Q: How does a nanobody grip a site made of an exposed strand edge beside a helix, where backbone groups need hydrogen-bond partners and nonpolar patches need cover?

A: That is the problem posed by this bacterial Pleckstrin homology domain-containing protein from Actinomycetes. The structures and binding changes described here are all computed, not measured.

Q: These are the starting sequences, numbered sequentially along each chain.

Target: MAEMKVSGAELTVEFSRREQTWLHRSSLTVPLASVRQVTRVDRPLSVARGSRNGLVVSGFAKIGFWGVMVGPRQLVAAYRGKPGLHILLDRTPDGEKVDELVLSLDDADQLAELVGQRLGKS

Nanobody: QVQLQESGGGLVQAGGSLRLSCAASGSVSGIDNMGWYRQAPGKQREFVAISGNGRIVLAGSVKGRFTISRDNAKNTVYLQMNSLEPEDTAVYYCNVYKGDVAYWGQGTQVTVSA

Predicted starting complex, target first:
């Protein structure tokens, strides 16, 4: 499962080895200033929608990219029974377009609150 | 130094709506974040919504039903609560940060009857 850290003015997500295979990266770092909205979600699996390039284990896991043809483009690492965060991002000028993060995370409530406490400071 | 006054709480039937307001007064220059927390009887206080620099964080239980907004000219934060459920029954607290210092309102009761 992915792990998220909020440090300084940045949000960093570190992926497990299996997740890295489908996401083509070990981590993602975004500025907090690019974070438009964070929602704590009970069922991150249900947030990922549209066409996909990634792994689906029916009813258990989604890992990869959703919305690849039309959409918002979602980076997804979501598991059955694992609450997490749905994060909306502003576009980055110099990188791969990722509009949303859909992540199962330990301590999702505490992480959401921590991000909220940092929004006015970034 | 910062005083917070909540209003808009009350009793409403399930499916109904309420709009909470919180006005900050006093030394209001430099307020960063404004937001809402709630505490139901016998439960720990939990965040509901936080706004800063035009960005927001929402608790999952209120997504799609609650909307946070701010009027910075009035130093006021609002919580529009739609599709209310009995589980939303709580005392709702306004919270602001000025630098590293947190300020809290006295709370306003929201009661949602079945």
């Amino acid at each position: 499962m992915a792990e998220m850290k909020v440090s300084g003015a940045e949000l960093t997500v570190e992926f497990s080895r299996r997740e890295q295979t489908w996401l083509h990266r070990s981590s993602l770092t975004v500025p907090l200033a690019s974070v438009r909205q964070v929602t704590r979600v009970d069922r991150p699996l249900s947030v990922a929608r549209g066409s996909r390039n990634g792994l689906v284990v029916s009813g258990f896991a989604k890992i990869g990219f959703w919305g690849v043809m039309v959409g918002p483009r979602q980076l997804v690492a979501a598991y059955r029974g694992k609450p997490g965060l749905h994060i909306l991002l502003d576009r980055t000028p110099d990188g791969e377009k990722v509009d949303e993060l859909v992540l199962s995370l330990d301590d999702a409530d505490q992480l959401a609150e921590l991000v909220g406490q940092r929004l006015g400071k970034s | 130094q910062v005083q917070l006054q909540e209003s808009g709480g009350g009793l409403v039937q399930a499916g109904g709506s309420l709009r909470l307001s919180c006005a900050a007064s006093g030394s209001v220059s430099g307020i960063d974040n404004m937001g809402w927390y709630r505490q139901a009887p016998g439960k720990q206080r939990e965040f509901v919504a936080i706004s800063g620099n035009g960005r927001i964080v929402l608790a999952g239980s209120v997504k799609g039903r609650f909307t946070i907004s701010r009027d910075n000219a009035k130093n006021t934060v609002y919580l529009q609560m739609n599709s209310l459920e009995p589980e939303d029954t709580a005392v709702y607290y306004c919270n602001v940060y000025k630098g590293d210092v947190a300020y809290w309102g006295q709370g306003t009761q929201v009661t949602v009857s079945a």

How do they meet?

A: The binder's I56, L58 and G60 pair backbone to backbone with the target strand at R36, V38 and R40. Binder Y37, F47, I50 and V57 lie against the helix around target A112 to L119. Each variant is compared with the reference, the best design so far.

Q: Binder G52, in CDR2, grazes target L119 and G120. Is the G52→N variant predicted to bind more strongly?

A: No, it appears to bind far more weakly. The prediction finds no reliable pose, perhaps because a side chain crowds the end of the helix.

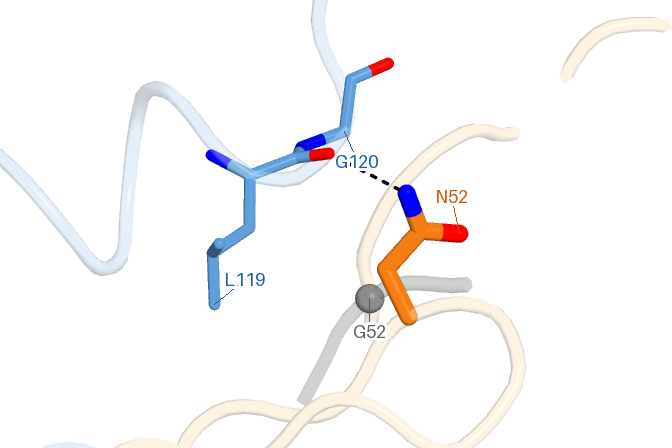
G52→N near target L119 and G120, with old side chains gray, new ones orange and target residues blue. Only one of the repeated predictions is pictured each time, with dashes for its possible hydrogen bonds; the text counts only contacts that most of the models share.

Q: G52→D puts an acid at that same spot beside L119 and G120. Quick check on the prediction: gain, loss, or wash?

A: A large loss, again without a dependable pose. Amide and acid fail alike, suggesting that this loop needs glycine's smallness or backbone freedom.

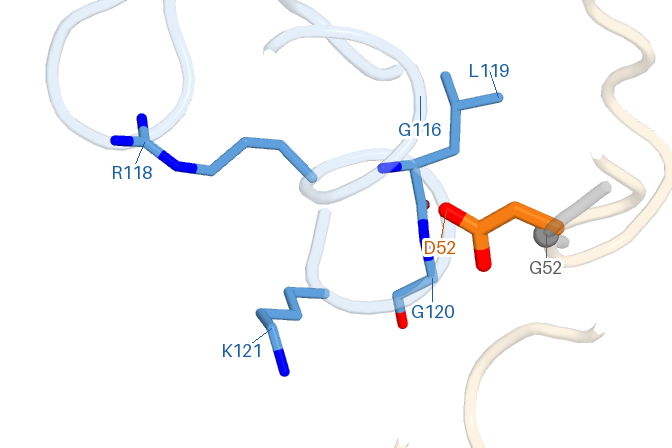
G52→D laid onto the reference pose, near target G116 and R118 to K121.

Q: Binder I31, in CDR1, has no lasting target contact. Does I31→D represent a predicted improvement?

A: Yes, and it becomes the reference. D31 brushes target K121, so opposite charges may help. Binder N33 gains a hydrogen bond to the target's G116 backbone, while binder D32, R55 and G99 lose contacts with G120, A33 and K121 respectively.

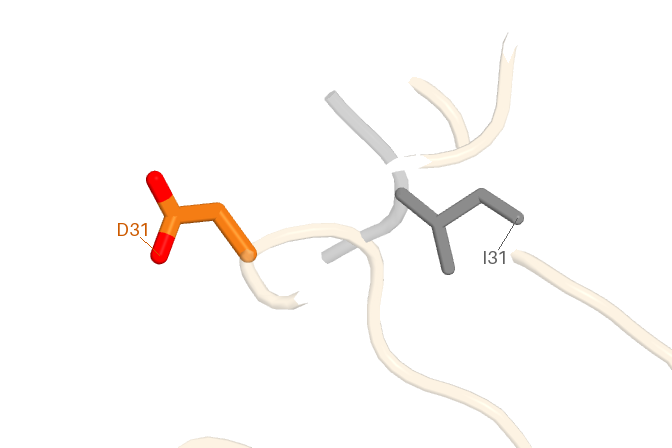
I31→D, with the old binder laid onto the new pose and no target residue close enough to draw.

Q: Binder N53 bonds to the target's L119 backbone and touches G120, L58 pairs with the strand, Y97 rests on Q117, and A102 has no steady contact. Do N53→G, L58→I, Y97→R and A102→S together weaken predicted binding?

A: Yes, greatly, and no trustworthy pose emerges. Removing the N53 amide could matter, but no single swap can be blamed.

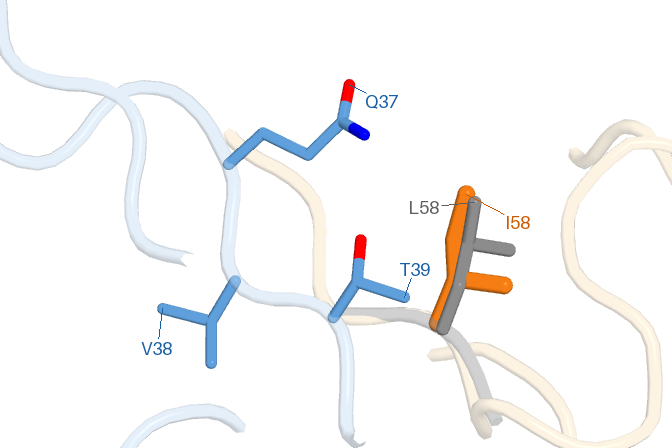
L58→I beside target Q37, V38 and T39.

Q: Binder Y97, in CDR3, rests on target Q117. Is Y97→F alone predicted to bind more strongly?

A: No, it appears to bind more weakly. The ring still meets Q117, but binder N53 loses its bond to the L119 backbone. Dropping the hydroxyl may subtly shift the loops.

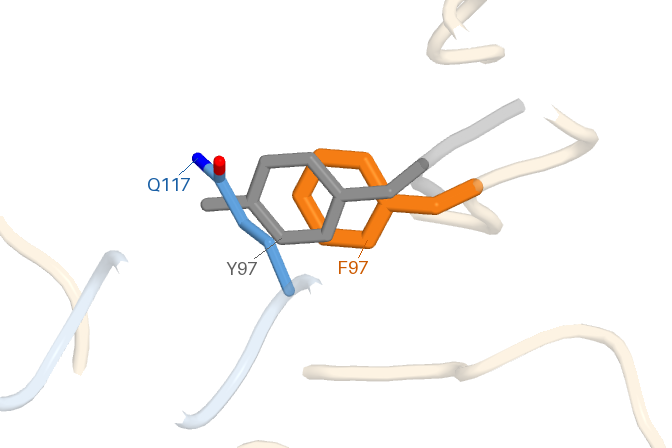
Y97→F beside target Q117.

Q: Binder A102, also in CDR3, makes no steady contact. Is A102→S alone a predicted gain, loss, or wash?

A: A large loss, although serine stays off the target too. Binder N33 trades a backbone bond at L119 for one at G120, R55 bonds to target S122, and binder D100 forms a salt bridge with K121. These contacts don't explain the drop.

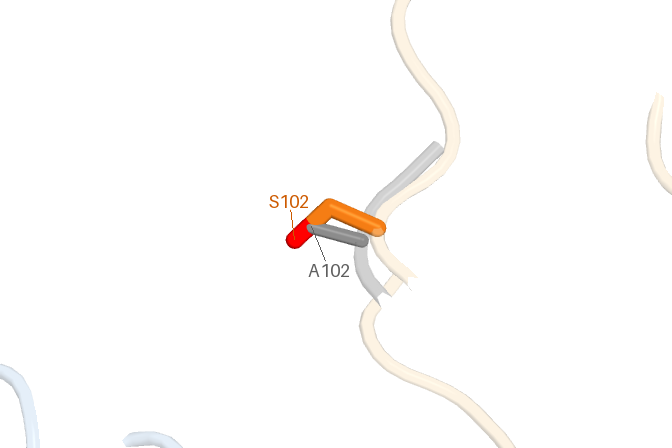
A102→S, with no target residue close enough to draw.

Q: Binder D31 brushes K121. R55 bonds to the target's A33 and V35 backbone, lies along V35, R36 and L119, and forms a salt bridge with D90. I56 pairs with the strand and touches Q37, while V57 nestles among V38, A112, V115, G116 and L119. Do D31→S, R55→N, I56→M and V57→Y together improve predicted binding?

A: No, they bring a severe regression, with no credible pose. Tyrosine may be too big for valine's niche, and asparagine lacks arginine's reach, but the effects cannot be separated.

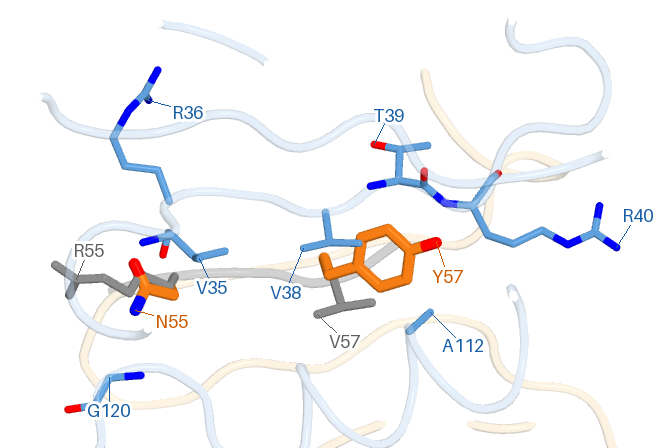
V57→Y and R55→N laid onto the reference pose, near target V35, R36, V38 to R40, A112 and G120.

Q: Binder D31 skims K121, S51 and G52 skim L119, and I56 pairs with R36 and V38. Do D31→N, S51→P, G52→K and I56→N weaken predicted binding?

A: Yes, sharply, and the model cannot settle on a pose. Replacing G52 may be enough, judging by its single swaps, though proline could also distort the loop.

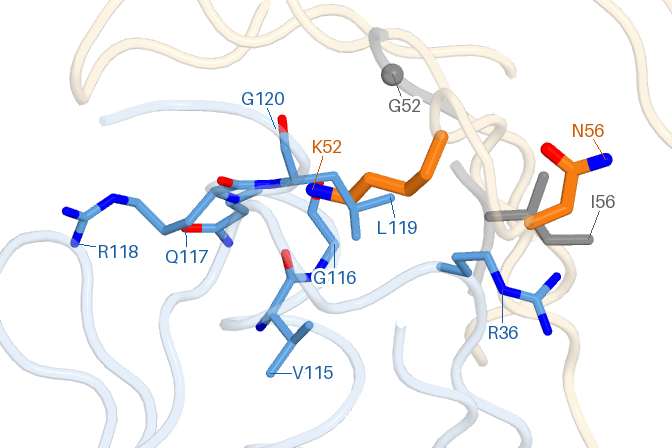
I56→N and G52→K laid onto the reference pose, near target R36 and V115 to G120.

Q: Binder N33 bonds to the target backbone at G116, Q117 and L119. S51 grazes L119, A59 grazes T39 and R40, and Y97 rests on Q117. Are N33→V, S51→T, A59→T and Y97→F together predicted to bind more strongly?

A: Yes, and all are carried into the new reference. V33 lies against Q117 and L119, T51 and T59 lightly touch L119 and R40 respectively, and F97 stays on Q117. Binder N53 gains a bond to the G120 backbone, while V57 loses touch with L119. Nonpolar cover from valine, with N53 serving the backbone, may suit the helix end, but the credit belongs to the set. Y97→F was unfavorable alone, so it is either helped or outweighed here.

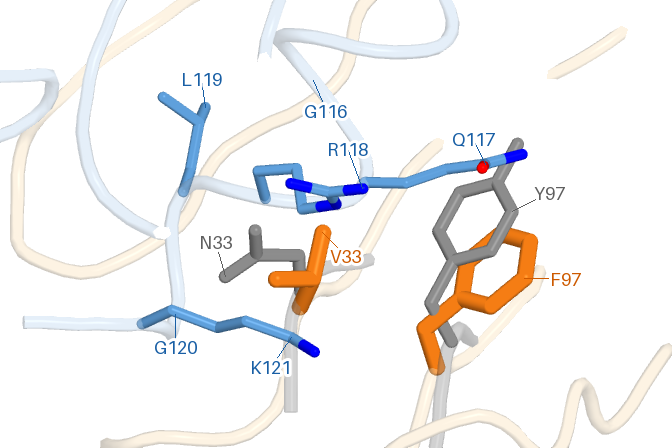
N33→V and Y97→F beside target G116 to K121.

Q: Binder G30, in CDR1, has no lasting contact. Is G30→S a predicted gain, loss, or wash?

A: A wash, so the reference stands. Serine also stays clear of the target, presumably leaving the interface undisturbed.

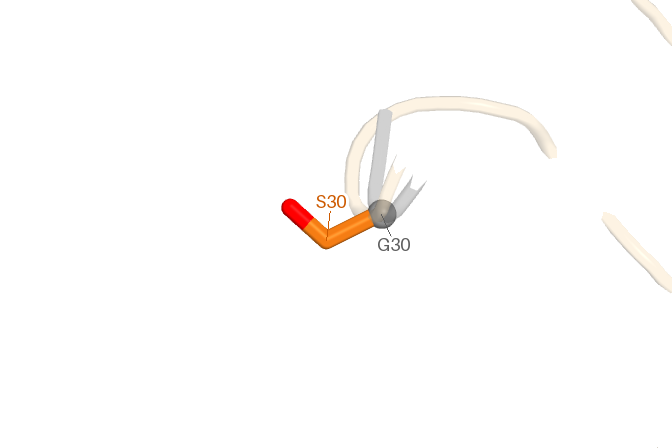
G30→S, with no target residue close enough to draw.

Q: Binder V33 lies against target Q117 and L119. Does V33→M represent a predicted improvement?

A: No, a large regression. Methionine meets L119 and G120, and binder R55 gains a bond to the target's L32 backbone. However, N53 loses its bonds to L119 and G120, and V57 leaves V115. The longer side chain probably nudges CDR2 out of place.

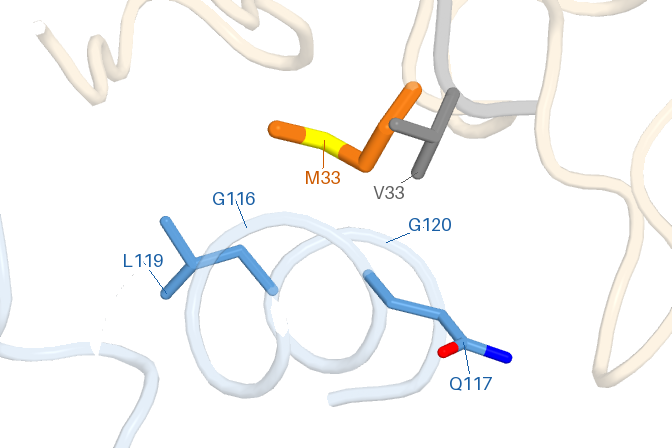
V33→M beside target G116, Q117, L119 and G120.

Q: Binder R55 bonds to the target's A33 and V35 backbone and lies along those residues, R36 and L119. Does R55→I weaken predicted binding?

A: Yes, greatly, leaving no convincing pose. Isoleucine is short and its side chain cannot donate hydrogen bonds, which likely leaves those backbone carbonyls without a partner.

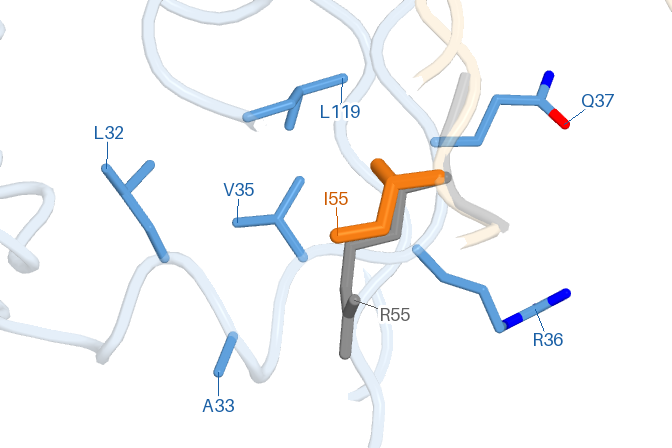
R55→I near target L32, A33, V35 to Q37 and L119.

Q: R55→Y replaces the same arginine, anchored at A33 and V35, with a ring. Is it predicted to bind more strongly?

A: No, it appears far weaker. Tyrosine touches target R36, G116 and L119 and bonds to the G116 and G120 backbone. Binder G54 gains a bond to R36 and V33 shifts from L119 to G120, while I50 leaves G116 and N53 loses its L119 bond. Tyrosine seems to abandon arginine's anchor and disturb the helix contacts.

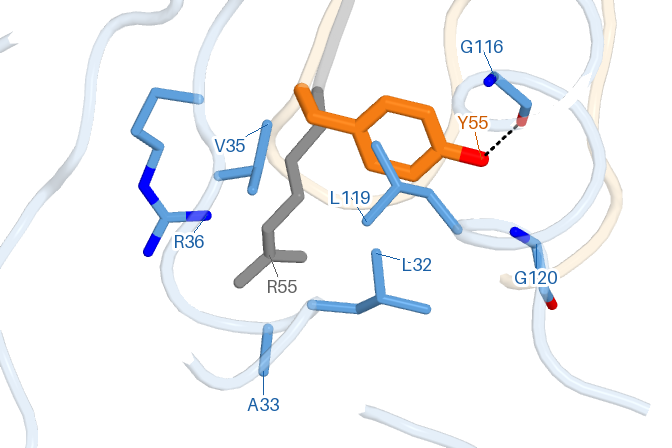
R55→Y near target L32, A33, V35, R36, G116, L119 and G120.

Q: Binder A102 still has no steady contact. On the current reference, is A102→S a predicted gain, loss, or wash?

A: A gain, and it joins the reference. Serine remains away from the target, so contacts offer no explanation. The same swap hurt before V33, T51, T59 and F97 arrived, so its effect may depend on background, or partly reflect variability in the predictions.

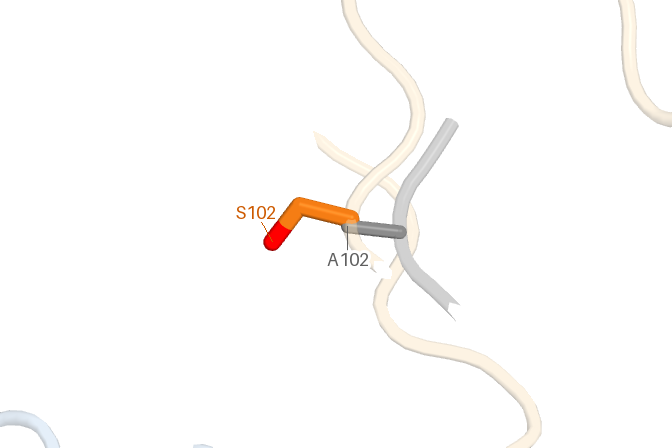
A102→S in this background, with no target residue close enough to draw.

Q: Binder L58 pairs through its backbone with target V38 and R40. Does L58→Y represent a predicted improvement?

A: No, binding looks neither better nor worse, and leucine stays. Tyrosine keeps the pairing and touches Q37, while binder F47 gains contact with E113. The backbone probably does most of the work here.

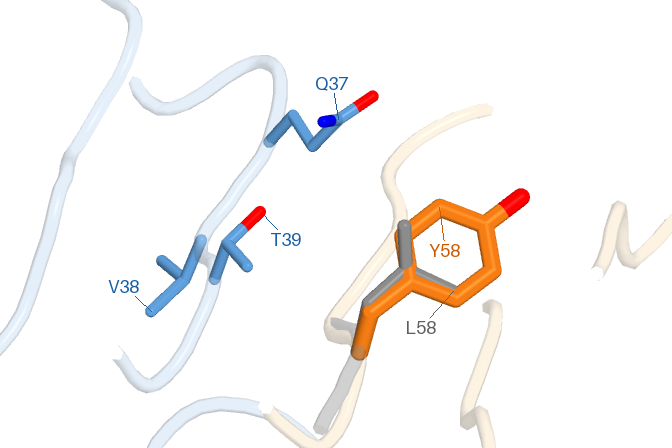
L58→Y beside target Q37, V38 and T39.

Q: Binder R55 now bonds to the V35 backbone and lies along target A33, V35, R36 and L119. With S102 present, does R55→Y weaken predicted binding?

A: Yes, again by a lot. Tyrosine bonds to the G116 and G120 backbone and touches those residues, R36 and L119. Binder V33 leaves L119, and N53 loses its bonds to L119 and G120. The ring appears to compete with N53 for the helix end.

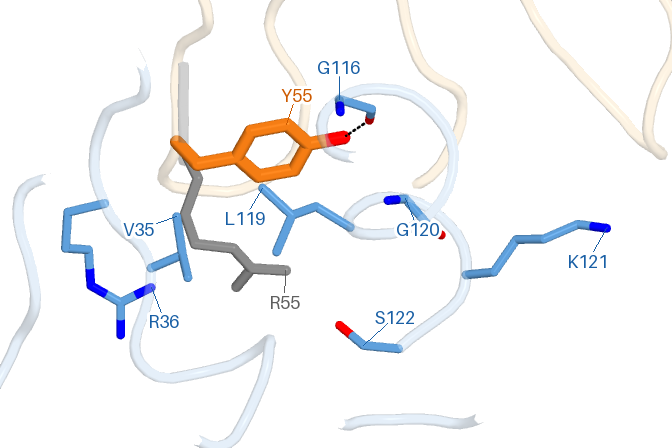
R55→Y near target V35, R36, G116 and L119 to S122.

Q: Which design is best overall?

A: The one carrying I31→D, N33→V, S51→T, A59→T, Y97→F and A102→S. It is predicted to bind far better than the start, with a confidently modelled interface.

Final nanobody: QVQLQESGGGLVQAGGSLRLSCAASGSVSGDDVMGWYRQAPGKQREFVAITGNGRIVLTGSVKGRFTISRDNAKNTVYLQMNSLEPEDTAVYYCNVFKGDVSYWGQGTQVTVSA

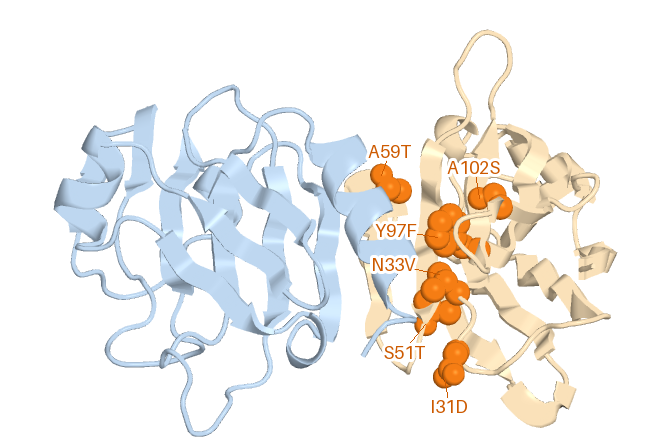
The whole final complex, with the target pale blue, the binder pale orange and changed side chains as orange spheres.

Q: What does this target want from a binder?

A: The predictions favor backbone pairing from binder positions 56, 58 and 60 to target R36, V38 and R40, with leucine or tyrosine tolerated at 58. They favor arginine at 55 reaching the V35 backbone, and an amide at 53 bonding to L119 and G120. Compact nonpolar side chains at 33 and 57 cover the helix, alongside F47, I50 and F97, while Y37 hydrogen-bonds to E113. Aspartate is preferred over isoleucine at 31.

The predictions argue against replacing G52, putting isoleucine or tyrosine at 55, or lengthening V33 to methionine. Swaps at 97 and 102 need judging in their own background, and new contacts alone do not guarantee stronger predicted binding.